A binder for this site on the bacterial fatty acid oxidation complex subunit alpha has to deal with two kinds of chemistry at once. Leucine, isoleucine and methionine side chains offer nonpolar surface to cover, but they lie among arginines and lysines, whose charges are costly to take out of water without a partner.

The target sequence is: MNSMPQLVPNPIAQADPQYRQLRTHYDSVYQTLWYYLNGQPRPCFTPTLLTELQHLYTQLRAELTTPEGREIRFLVGCSDVPGVFNLGGDLHLFRHLIAQQDRAGLLHYGVSCIEALYVNITHLDADLTTISLVQGDALGGGFEKALSSNVLIAERSAKMGMPEILFNLFPGMGAYSLLQRKIGMVATEKMILSGRIYQAEELHDMGVVDILAEDGEGERTVYAYIKKHLHAANGYAALRRVRDLCAPITYEELYATVEIWVEAALRLTSKDLRMMDRLIARQSARHAETV

The starting design, an 81-residue minibinder, is: GRRKTEKELKKLIKRMYELDKELDKYQEIIDPIIAEMVKAVWDGKLSEETRQEFHKEIDKYENKWNKVDKEFQKVLEEYYS

A model of the two together, with the target as the first chain:
């Protein structure tokens, strides 16, 4: 608890409905809003989690237009699920929508995902720095969410990757756009086409993970970054504006990629879907403590 | 359409049972190959080339599975006709 009385209401806490798959915490000392992903029954981007994230971002955007809300300088995403940051798209939902050949449903889901990622990429067009803290498995859409932040911090034991090619699909919610700007097209395509999972240290050596933390030191590493940022805030802000100018990711690029993803998903065969079912089962067994 | 005799229906049921056992045989071959591929994924040992090798081997048995399933569906259709 701060040694001084709170002079301004905590803006997010006052507006926060009772989230079911999301939790928030505001640290006024370091001007940092934390959110904790907790998708249920599987720690993926369920429709409920996406709805709650959209609500959070809408509230944050509104708050950032006020003097009180402009005190919020950092948005940090992490997870309440032991061993998991996020396992990606809701594959059970995909399976159902593909079986129904529901183009509109797939597009709606994909748009909901890129809406959530675009907030991180653009940092709400505010004096806000978005940070992902990855302390566990981040797969597919979960890895895309982690990559979408201005800063990606990962603990050494965290594993990240995009296994969609194993069931004849690709990561359609921004992976190519985000990765090719960091490591180029060749390395990006090798990652996507292999389907393998990477250790955080390897991704740090490649330039994908910005800061590598020791296991258990993730939160401390986030605050160490925040302190450095605040000490040289003008320089950090100016550099980010130059990055945004020189390597922009547009909403139109992401949307067009989702459209390609929808088309590819609708072409999956019964063989591809059986593979998807098998991979979902193995992933569930690996992370059974979360179900 | 003429109704099938009890003998004709019993023969179709027997054939479906035989085909179902063959489907199970191919599934029992496929599952360990997928397990090995998934292990390689998490061990960080999968490349595009090795993934394609796993998929090629899986596809070999999936194609055999599909041929048997196609025959199963034909027998099932006959059973209900």
């Amino acid at each position: 608890m701060n040694s001084m009385p709170q002079l301004v209401p905590n803006p997010i806490a006052q507006a926060d409905p009772q989230y079911r798959q999301l939790r928030t915490h505001y640290d006024s000392v370091y001007q940092t809003l934390w959110y904790y992903l907790n998708g249920q029954p599987r720690p993926c981007f369920t429709p409920t989690l996406l709805t709650e994230l959209q609500h959070l971002y809408t509230q944050l955007r509104a708050e950032l237009t006020t003097p009180e809300g402009r005190e919020i300088r950092f948005l940090v995403g992490c997870s309440d699920v032991p061993g998991v940051f996020n396992l990606g798209g809701d594959l059970h939902l995909f399976r159902h929508l593909i079986a129904q050949q529901d183009r509109a449903g797939l597009l709606h889901y994909g748009v909901s995902c890129i809406e959530a990622l675009y907030v991180n990429i653009t940092h709400l067009d505010a004096d806000l720095t978005t940070i992902s803290l990855v302390q566990g498995d981040a797969l597919g859409g979960g890895f895309e969410k982690a990559l979408s932040s201005n800063v990606l911090i990962a603990e050494r034991s965290a594993k990240m990757g995009m296994p969609e090619i194993l069931f004849n699909l690709f990561p359609g919610m921004g992976a190519y756009s985000l990765l090719q700007r960091k490591i180029g097209m060749v390395a990006t395509e090798k990652m996507i086409l292999s389907g393998r999972i990477y250790q955080a240290e390897e991704l740090h050596d490649m330039g994908v993970v910005d800061i590598l933390a020791e296991d258990g030191e993730g939160e401390r590493t986030v605050y160490a970054y925040i302190k450095k940022h605040l000490h040289a805030a003008n320089g950090y802000a100016a550099l980010r504006r130059v990055r945004d100018l020189c390597a922009p990711i547009t909403y139109e690029e992401l949307y067009a990629t989702v459209e390609i993803w929808v088309e590819a998903a609708l072409r999956l065969t019964s063989k591809d879907l059986r593979m998807m079912d098998r991979l979902i089962a193995r992933q569930s067994a690996r992370h059974a403590e979360t179900v | 359409g003429r109704r099938k005799t009890e003998k004709e229906l019993k023969k179709l049921i027997k054939r479906m049972y035989e085909l179902d056992k063959e489907l199970d045989k191919y599934q029992e071959i496929i599952d360990p190959i997928i397990a090995e591929m998934v292990k390689a994924v998490w061990d960080g040992k999968l490349s595009e080339e090795t993934r394609q090798e796993f998929h090629k081997e899986i596809d070999k048995y999936e194609n055999k599975w599909n041929k048997v399933d196609k025959e199963f569906q034909k027998v099932l259709e006959e059973y209900y006709s």

Every structure and binding outcome here is computed, and nothing has been measured. The binder meets the target through two helices and the loop between them. Each variant is compared with the parent, meaning the best design at that point. Swaps are always in the binder, and all residues with three-digit numbers belong to the target.

The predicted affinity class for Q27K is severely compromised. In the parent, Gln27 on the first helix hydrogen bonds to the target's Arg278, while the lysine variant cannot be placed on the target with confidence. A neutral amide can accept a hydrogen bond from arginine, but lysine cannot, and it probably adds charge repulsion as well. Gln27 stays.

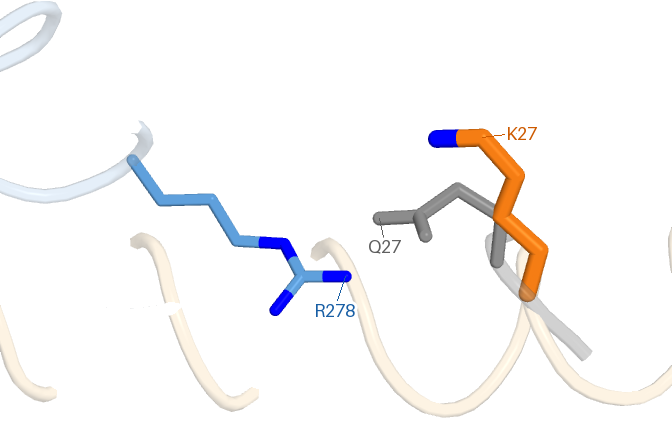
Q27K is laid onto the parent's pose beside Arg278, with the old side chain in gray, the new one in orange and the target in blue. Each close-up shows one of several predicted models, with close polar atoms joined by dashes; the discussion ignores those that don't recur across predictions.

Versus the parent, the variant with L46R and E48D is predicted to bind far worse. Leu46, in the binder's loop, only grazes the target's Leu166, Ser194 and Arg196, and Glu48 on the second helix rests against Leu193. No reliable complex emerges after the swaps. Arg46 may be repelled by Arg196, and the shorter Asp48 offers less carbon chain to Leu193, but these effects cannot be separated. Neither swap is kept.

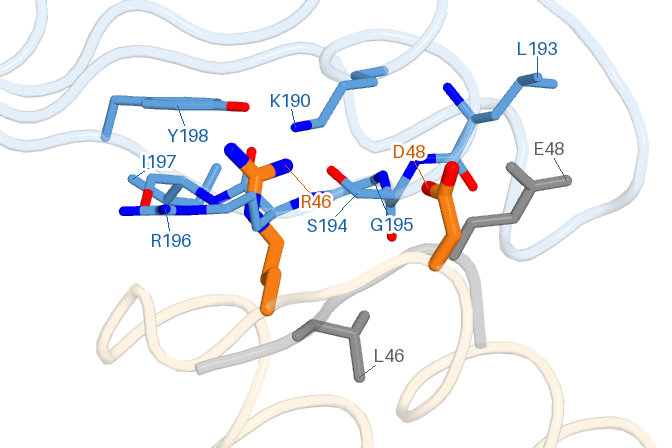
L46R and E48D are overlaid on the parent's pose near the target's Lys190 and the stretch from Leu193 to Tyr198.

Modelled binding to the target under H55L is impaired. His55, on the second helix, both lies against the target's Leu166 and hydrogen bonds to its backbone. With leucine, the binder's placement is uncertain. Leucine could supply nonpolar contact, but its side chain cannot hydrogen bond, which suggests that the polar role of histidine matters here. The parent keeps His55.

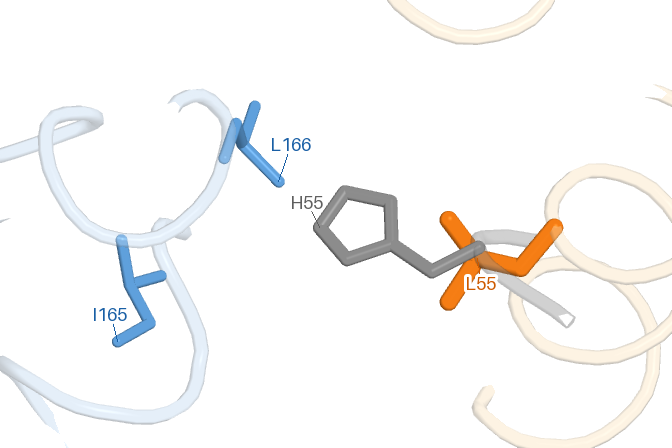
H55L is shown with the target's Ile165 and Leu166.

For E62W, the computed affinity class falls sharply. Glu62 reaches from the second helix to form salt bridges with the target's Arg274 and Arg278 while lying along Lys271. The tryptophan variant has no dependable bound structure. A bulky neutral ring would leave this basic cluster without one of its counter-charges and might also crowd it, and the swap is dropped.

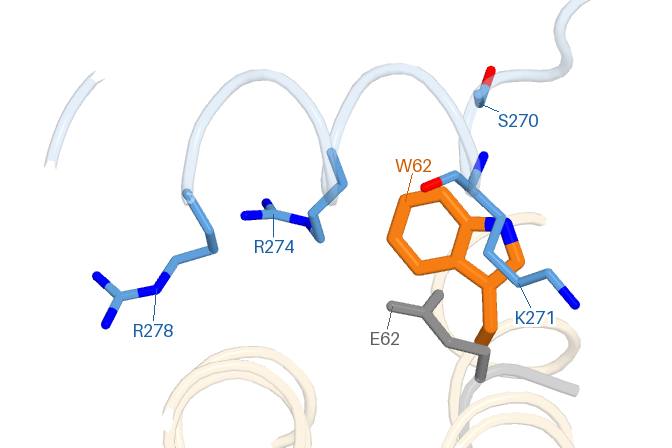
E62W appears among the target's Ser270, Lys271, Arg274 and Arg278.

Against the parent, A35D with L46K is expected to bind much worse. Ala35 on the first helix just brushes the target's Arg282, and Leu46 is similarly peripheral, yet the variant finds no convincing binding mode. Aspartate near arginine looks reasonable on charge alone. This is the second variant to fare badly with a positive residue at position 46, near the target's Arg196, but both carry another swap, so the cause stays open. The parent is unchanged.

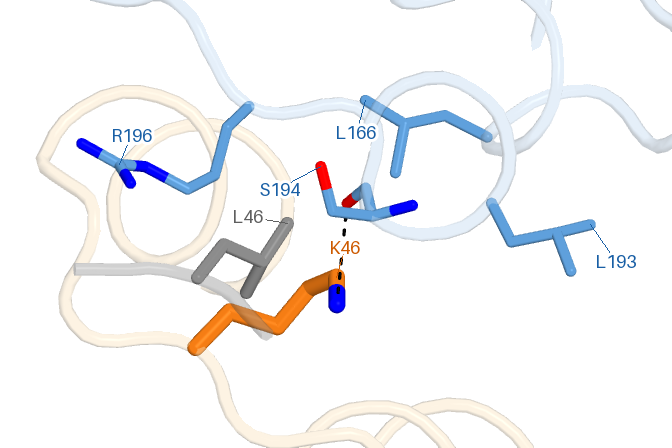
L46K is drawn with the target's Leu166, Leu193, Ser194 and Arg196.

Predicted binding under I34V is improved. Ile34 on the first helix sits against the target's Met275 and Arg278, and valine keeps the same partners with one carbon fewer. The contacts do not explain the gain, although the smaller branched side chain may fit more comfortably. This variant becomes the parent.

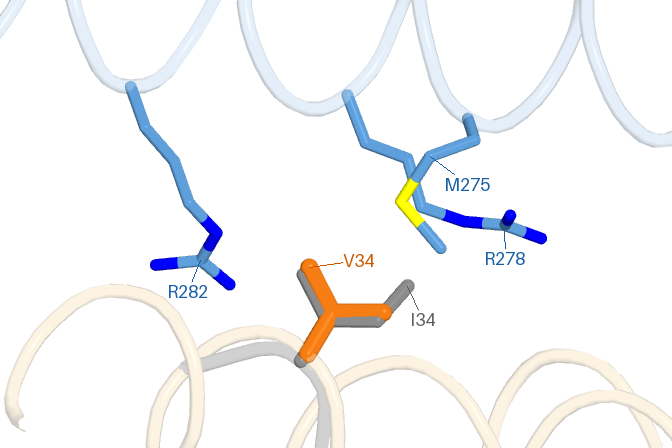
I34V faces the target's Met275, Arg278 and Arg282.

The modelled affinity class for V41A with S47T is improved. Val41, near the end of the first helix, contacts the target's Leu166, Arg196 and Ile197 and makes a backbone-to-backbone hydrogen bond with Ile197. Alanine gives up the packing but keeps that bond, and the binder's neighboring Trp42 gains a backbone hydrogen bond to Lys159. In the loop, Thr47 skims the target's Ser194 much as serine does. A smaller residue at 41 may let the backbone settle better, though neither swap is tested alone. Both are carried forward alongside Val34.

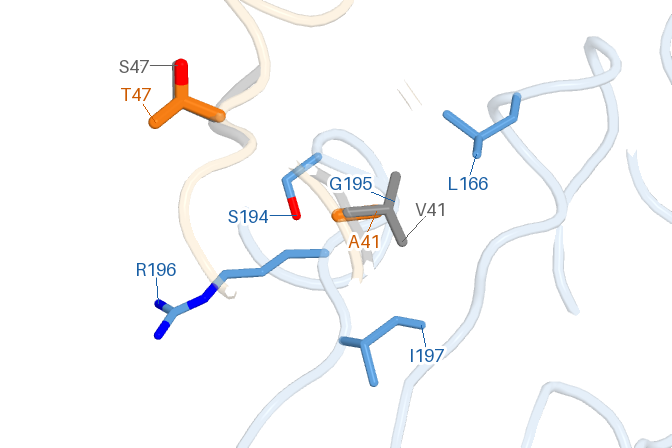
V41A and S47T are shown with the target's Leu166 and Ser194 through Ile197.

Versus this parent, D31P is predicted to bind far worse. Asp31 forms a salt bridge with the target's Arg278 and, in this parent, a backbone hydrogen bond to Arg282. The proline variant yields no trustworthy placement. Proline removes the charge and lacks the backbone NH that a helix relies on, so it may both cost the ion pair and distort the first helix. Asp31 remains.

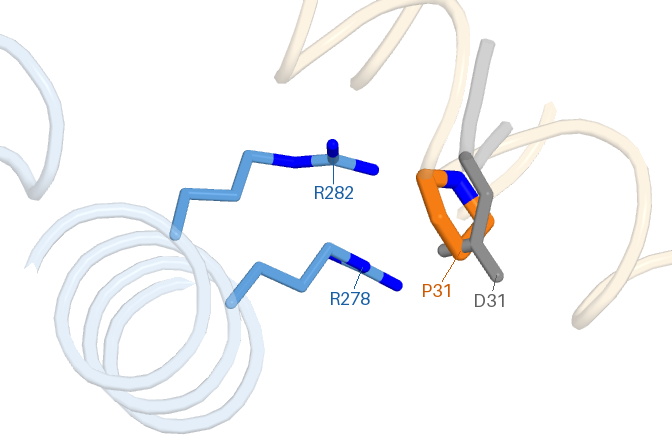
D31P is superimposed on the parent's pose next to the target's Arg278 and Arg282.

Computed binding to the target under W42L is heavily impaired. Trp42 spreads across the target's Asp137, Leu139, Lys159, Ile197 and Arg286, whereas with leucine the bound arrangement is unresolved. Being hydrophobic is apparently not enough, since a short branched side chain cannot span what a broad, flat indole does. Tryptophan is retained.

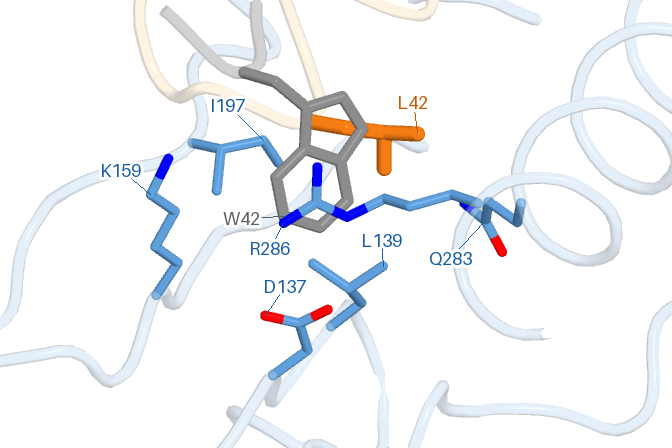
W42L is laid onto the parent's pose amid the target's Asp137, Leu139, Lys159, Ile197, Gln283 and Arg286.

The predicted affinity class for A35S is essentially unaltered. Serine turns alanine's marginal contact with the target's Arg282 into a hydrogen bond, and the binder's Val34 now touches that arginine too. A hydrogen bond at the rim may do little more than replace one made with water. The parent keeps Ala35.

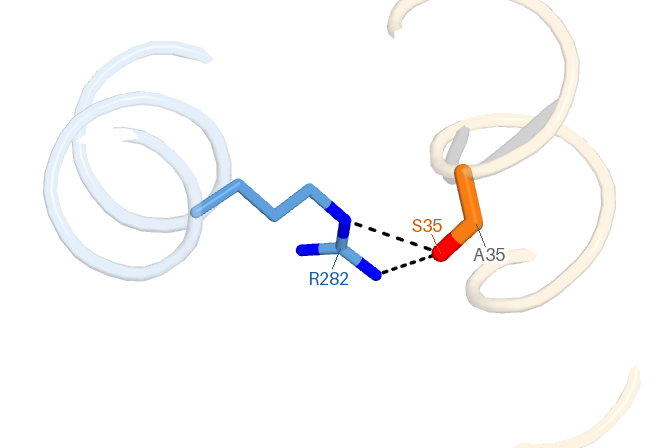
A35S sits beside the target's Arg282.

Compared with the parent, I30E is modelled to bind about equally well. Ile30 on the first helix hardly reaches the target's Arg278, and glutamate forms a salt bridge with it, while the binder's Asp31 loses its backbone hydrogen bond to Arg282. The gain and loss may cancel, or Arg278, already paired with Asp31 and Glu62, may have little use for another acid. The swap is not adopted.

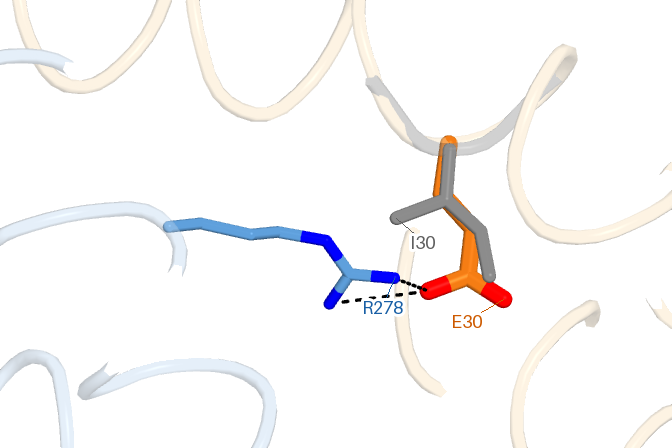
I30E is drawn next to the target's Arg278.

Under G44I, predicted binding is impaired. Gly44 in the binder's loop hydrogen bonds through its backbone to the target's Arg196. Isoleucine preserves this bond and adds packing against Arg196 and Gln199, so the contacts alone do not account for the loss. Glycine readily adopts backbone angles that strain a beta-branched residue, and this turn may need that freedom. Gly44 stays.

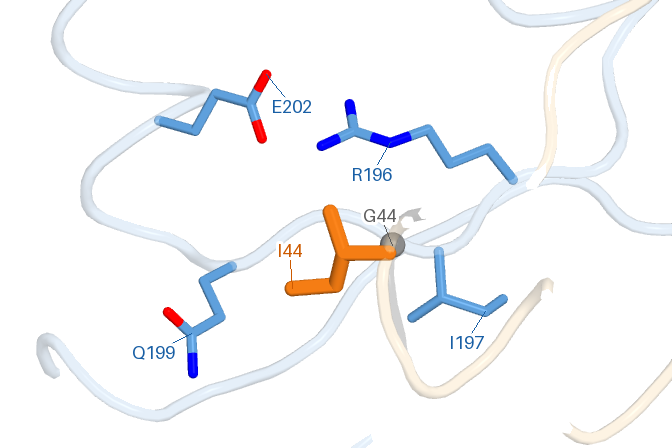
G44I appears with the target's Arg196, Ile197, Gln199 and Glu202.

The computed affinity class for E48I is improved. Where Glu48 rests only on the target's Leu193, isoleucine also meets Lys190 and Ser194 on the same target helix. Although a nearby lysine might seem to call for an acid, glutamate makes no salt bridge here. A nonpolar side chain probably covers this patch better, without the cost of partly burying a charge. Ile48 joins the parent.

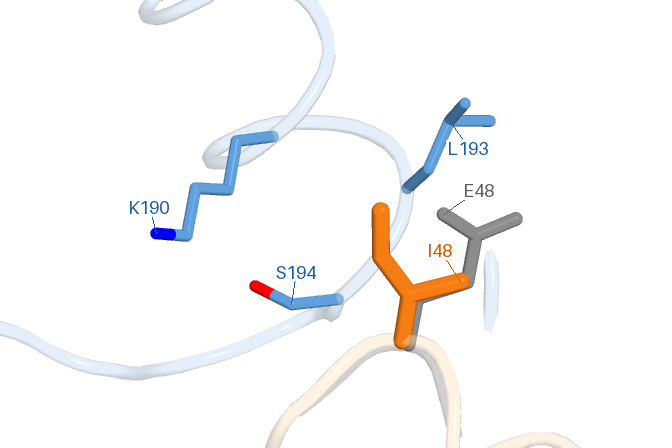
E48I is shown against the target's Lys190, Leu193 and Ser194.

Versus the updated parent, A41Y with T47Q is expected to bind far worse. The backbone of Ala41 bonds to that of the target's Ile197, and Thr47 lies at the fringe near Ser194. After the swaps, no complex is predicted with confidence. Tyrosine could well hold the two backbones apart, consistent with the earlier gain when position 41 shrinks, but a contribution from Gln47 cannot be excluded. Both swaps are discarded.

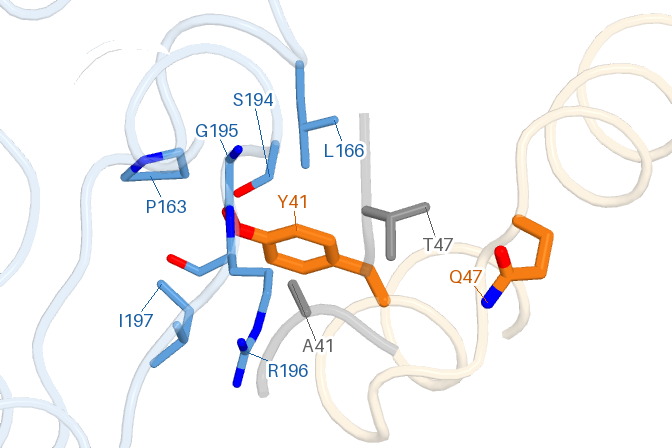
A41Y and T47Q are drawn with the target's Pro163, Leu166 and Ser194 through Ile197.

Modelled binding under W42N is greatly impaired. Asparagine retains the backbone hydrogen bond to the target's Lys159 but loses all of tryptophan's packing, including that with Leu139 and Ile197. Taken with the leucine result, this points to the large ring surface as the main contribution of position 42, and Trp42 is kept.

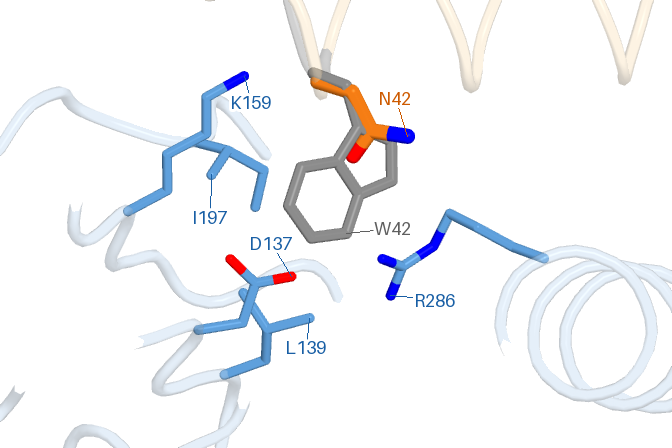
W42N is shown among the target's Asp137, Leu139, Lys159, Ile197 and Arg286.

The expected affinity class for E62M is compromised. Methionine still lies along the target's Lys271, but the salt bridges to Arg274 and Arg278 are gone. The binder's Asp59 also loses its salt bridge to Lys271, and a new hydrogen bond from Asn63 to that lysine evidently does not compensate. Because even a flexible neutral residue close to glutamate in size falls short, charge seems to be what this position needs. Glu62 remains.

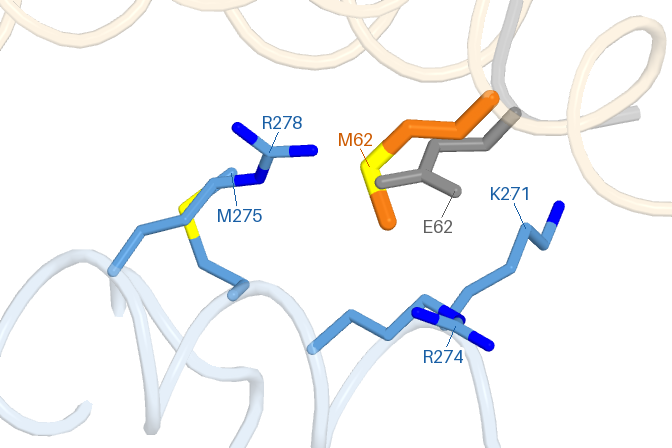
E62M appears beside the target's Lys271, Arg274, Met275 and Arg278.

Relative to the parent, M37W with D59W is predicted to bind much worse. On the first helix, Trp37 touches the same target residues as methionine, Leu166 and Met275. On the second, Trp59 contacts Lys271 and Asp272 but forfeits aspartate's salt bridge to Lys271. Elsewhere, the binder's Arg51 gains contact with Ser194, and Asn63 hydrogen bonds to Lys271. Crowding at 37, the lost charge at 59, or both may outweigh these additions. Neither swap is kept.

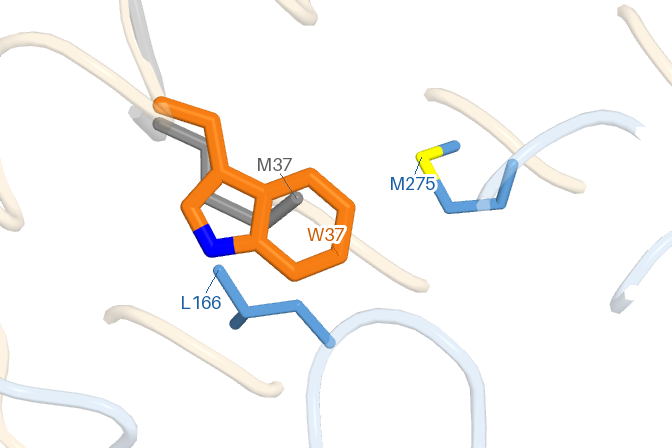
M37W is drawn with the target's Leu166 and Met275.

The best design of the series carries I34V, V41A, S47T and E48I. It is predicted to bind far better than the starting design, and its interface is modelled with confidence.

Its sequence is: GRRKTEKELKKLIKRMYELDKELDKYQEIIDPIVAEMVKAAWDGKLTIETRQEFHKEIDKYENKWNKVDKEFQKVLEEYYS

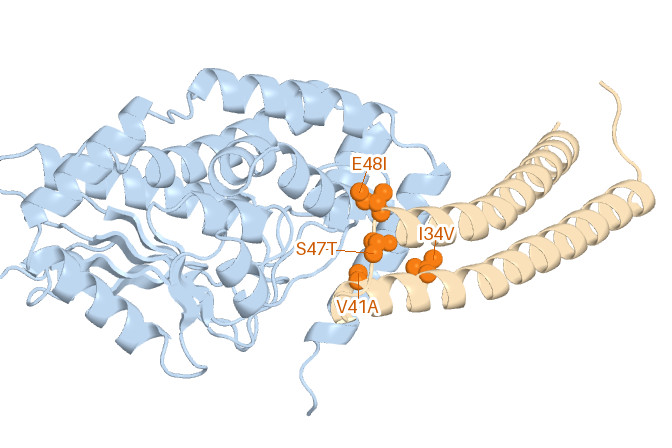
The whole final complex has the target in pale blue and the binder in pale orange, with the side chains that differ from the start as orange spheres.

The predictions favor a binder that answers the target's basic helix with acids and hydrogen bond acceptors: Asp31 and Gln27 at Arg278, Glu62 between Arg274 and Arg278, and Asp59 at Lys271. Beside them, Val34, Met37 and Ile58 cover Met275, while His55 and Arg51 combine packing around Leu166 with hydrogen bonds to the target's backbone. Around the binder's loop, the models prefer tryptophan at 42, glycine at 44 and a branched nonpolar residue at 48. They probably also prefer a small side chain at 41, where the two backbones meet, though that evidence comes from paired swaps.

The same predictions argue against lysine at 27, proline at 31, a smaller residue at 42, leucine at 55 and a neutral residue at 62. Positive charge at 46 and bulky rings at 37, 41 or 59 are suspect, but none is tested alone. Extra polar contacts from positions 30 and 35 bring no clear predicted gain, so what this target appears to reward is side chains of the right size, with the existing salt bridges and backbone hydrogen bonds left intact.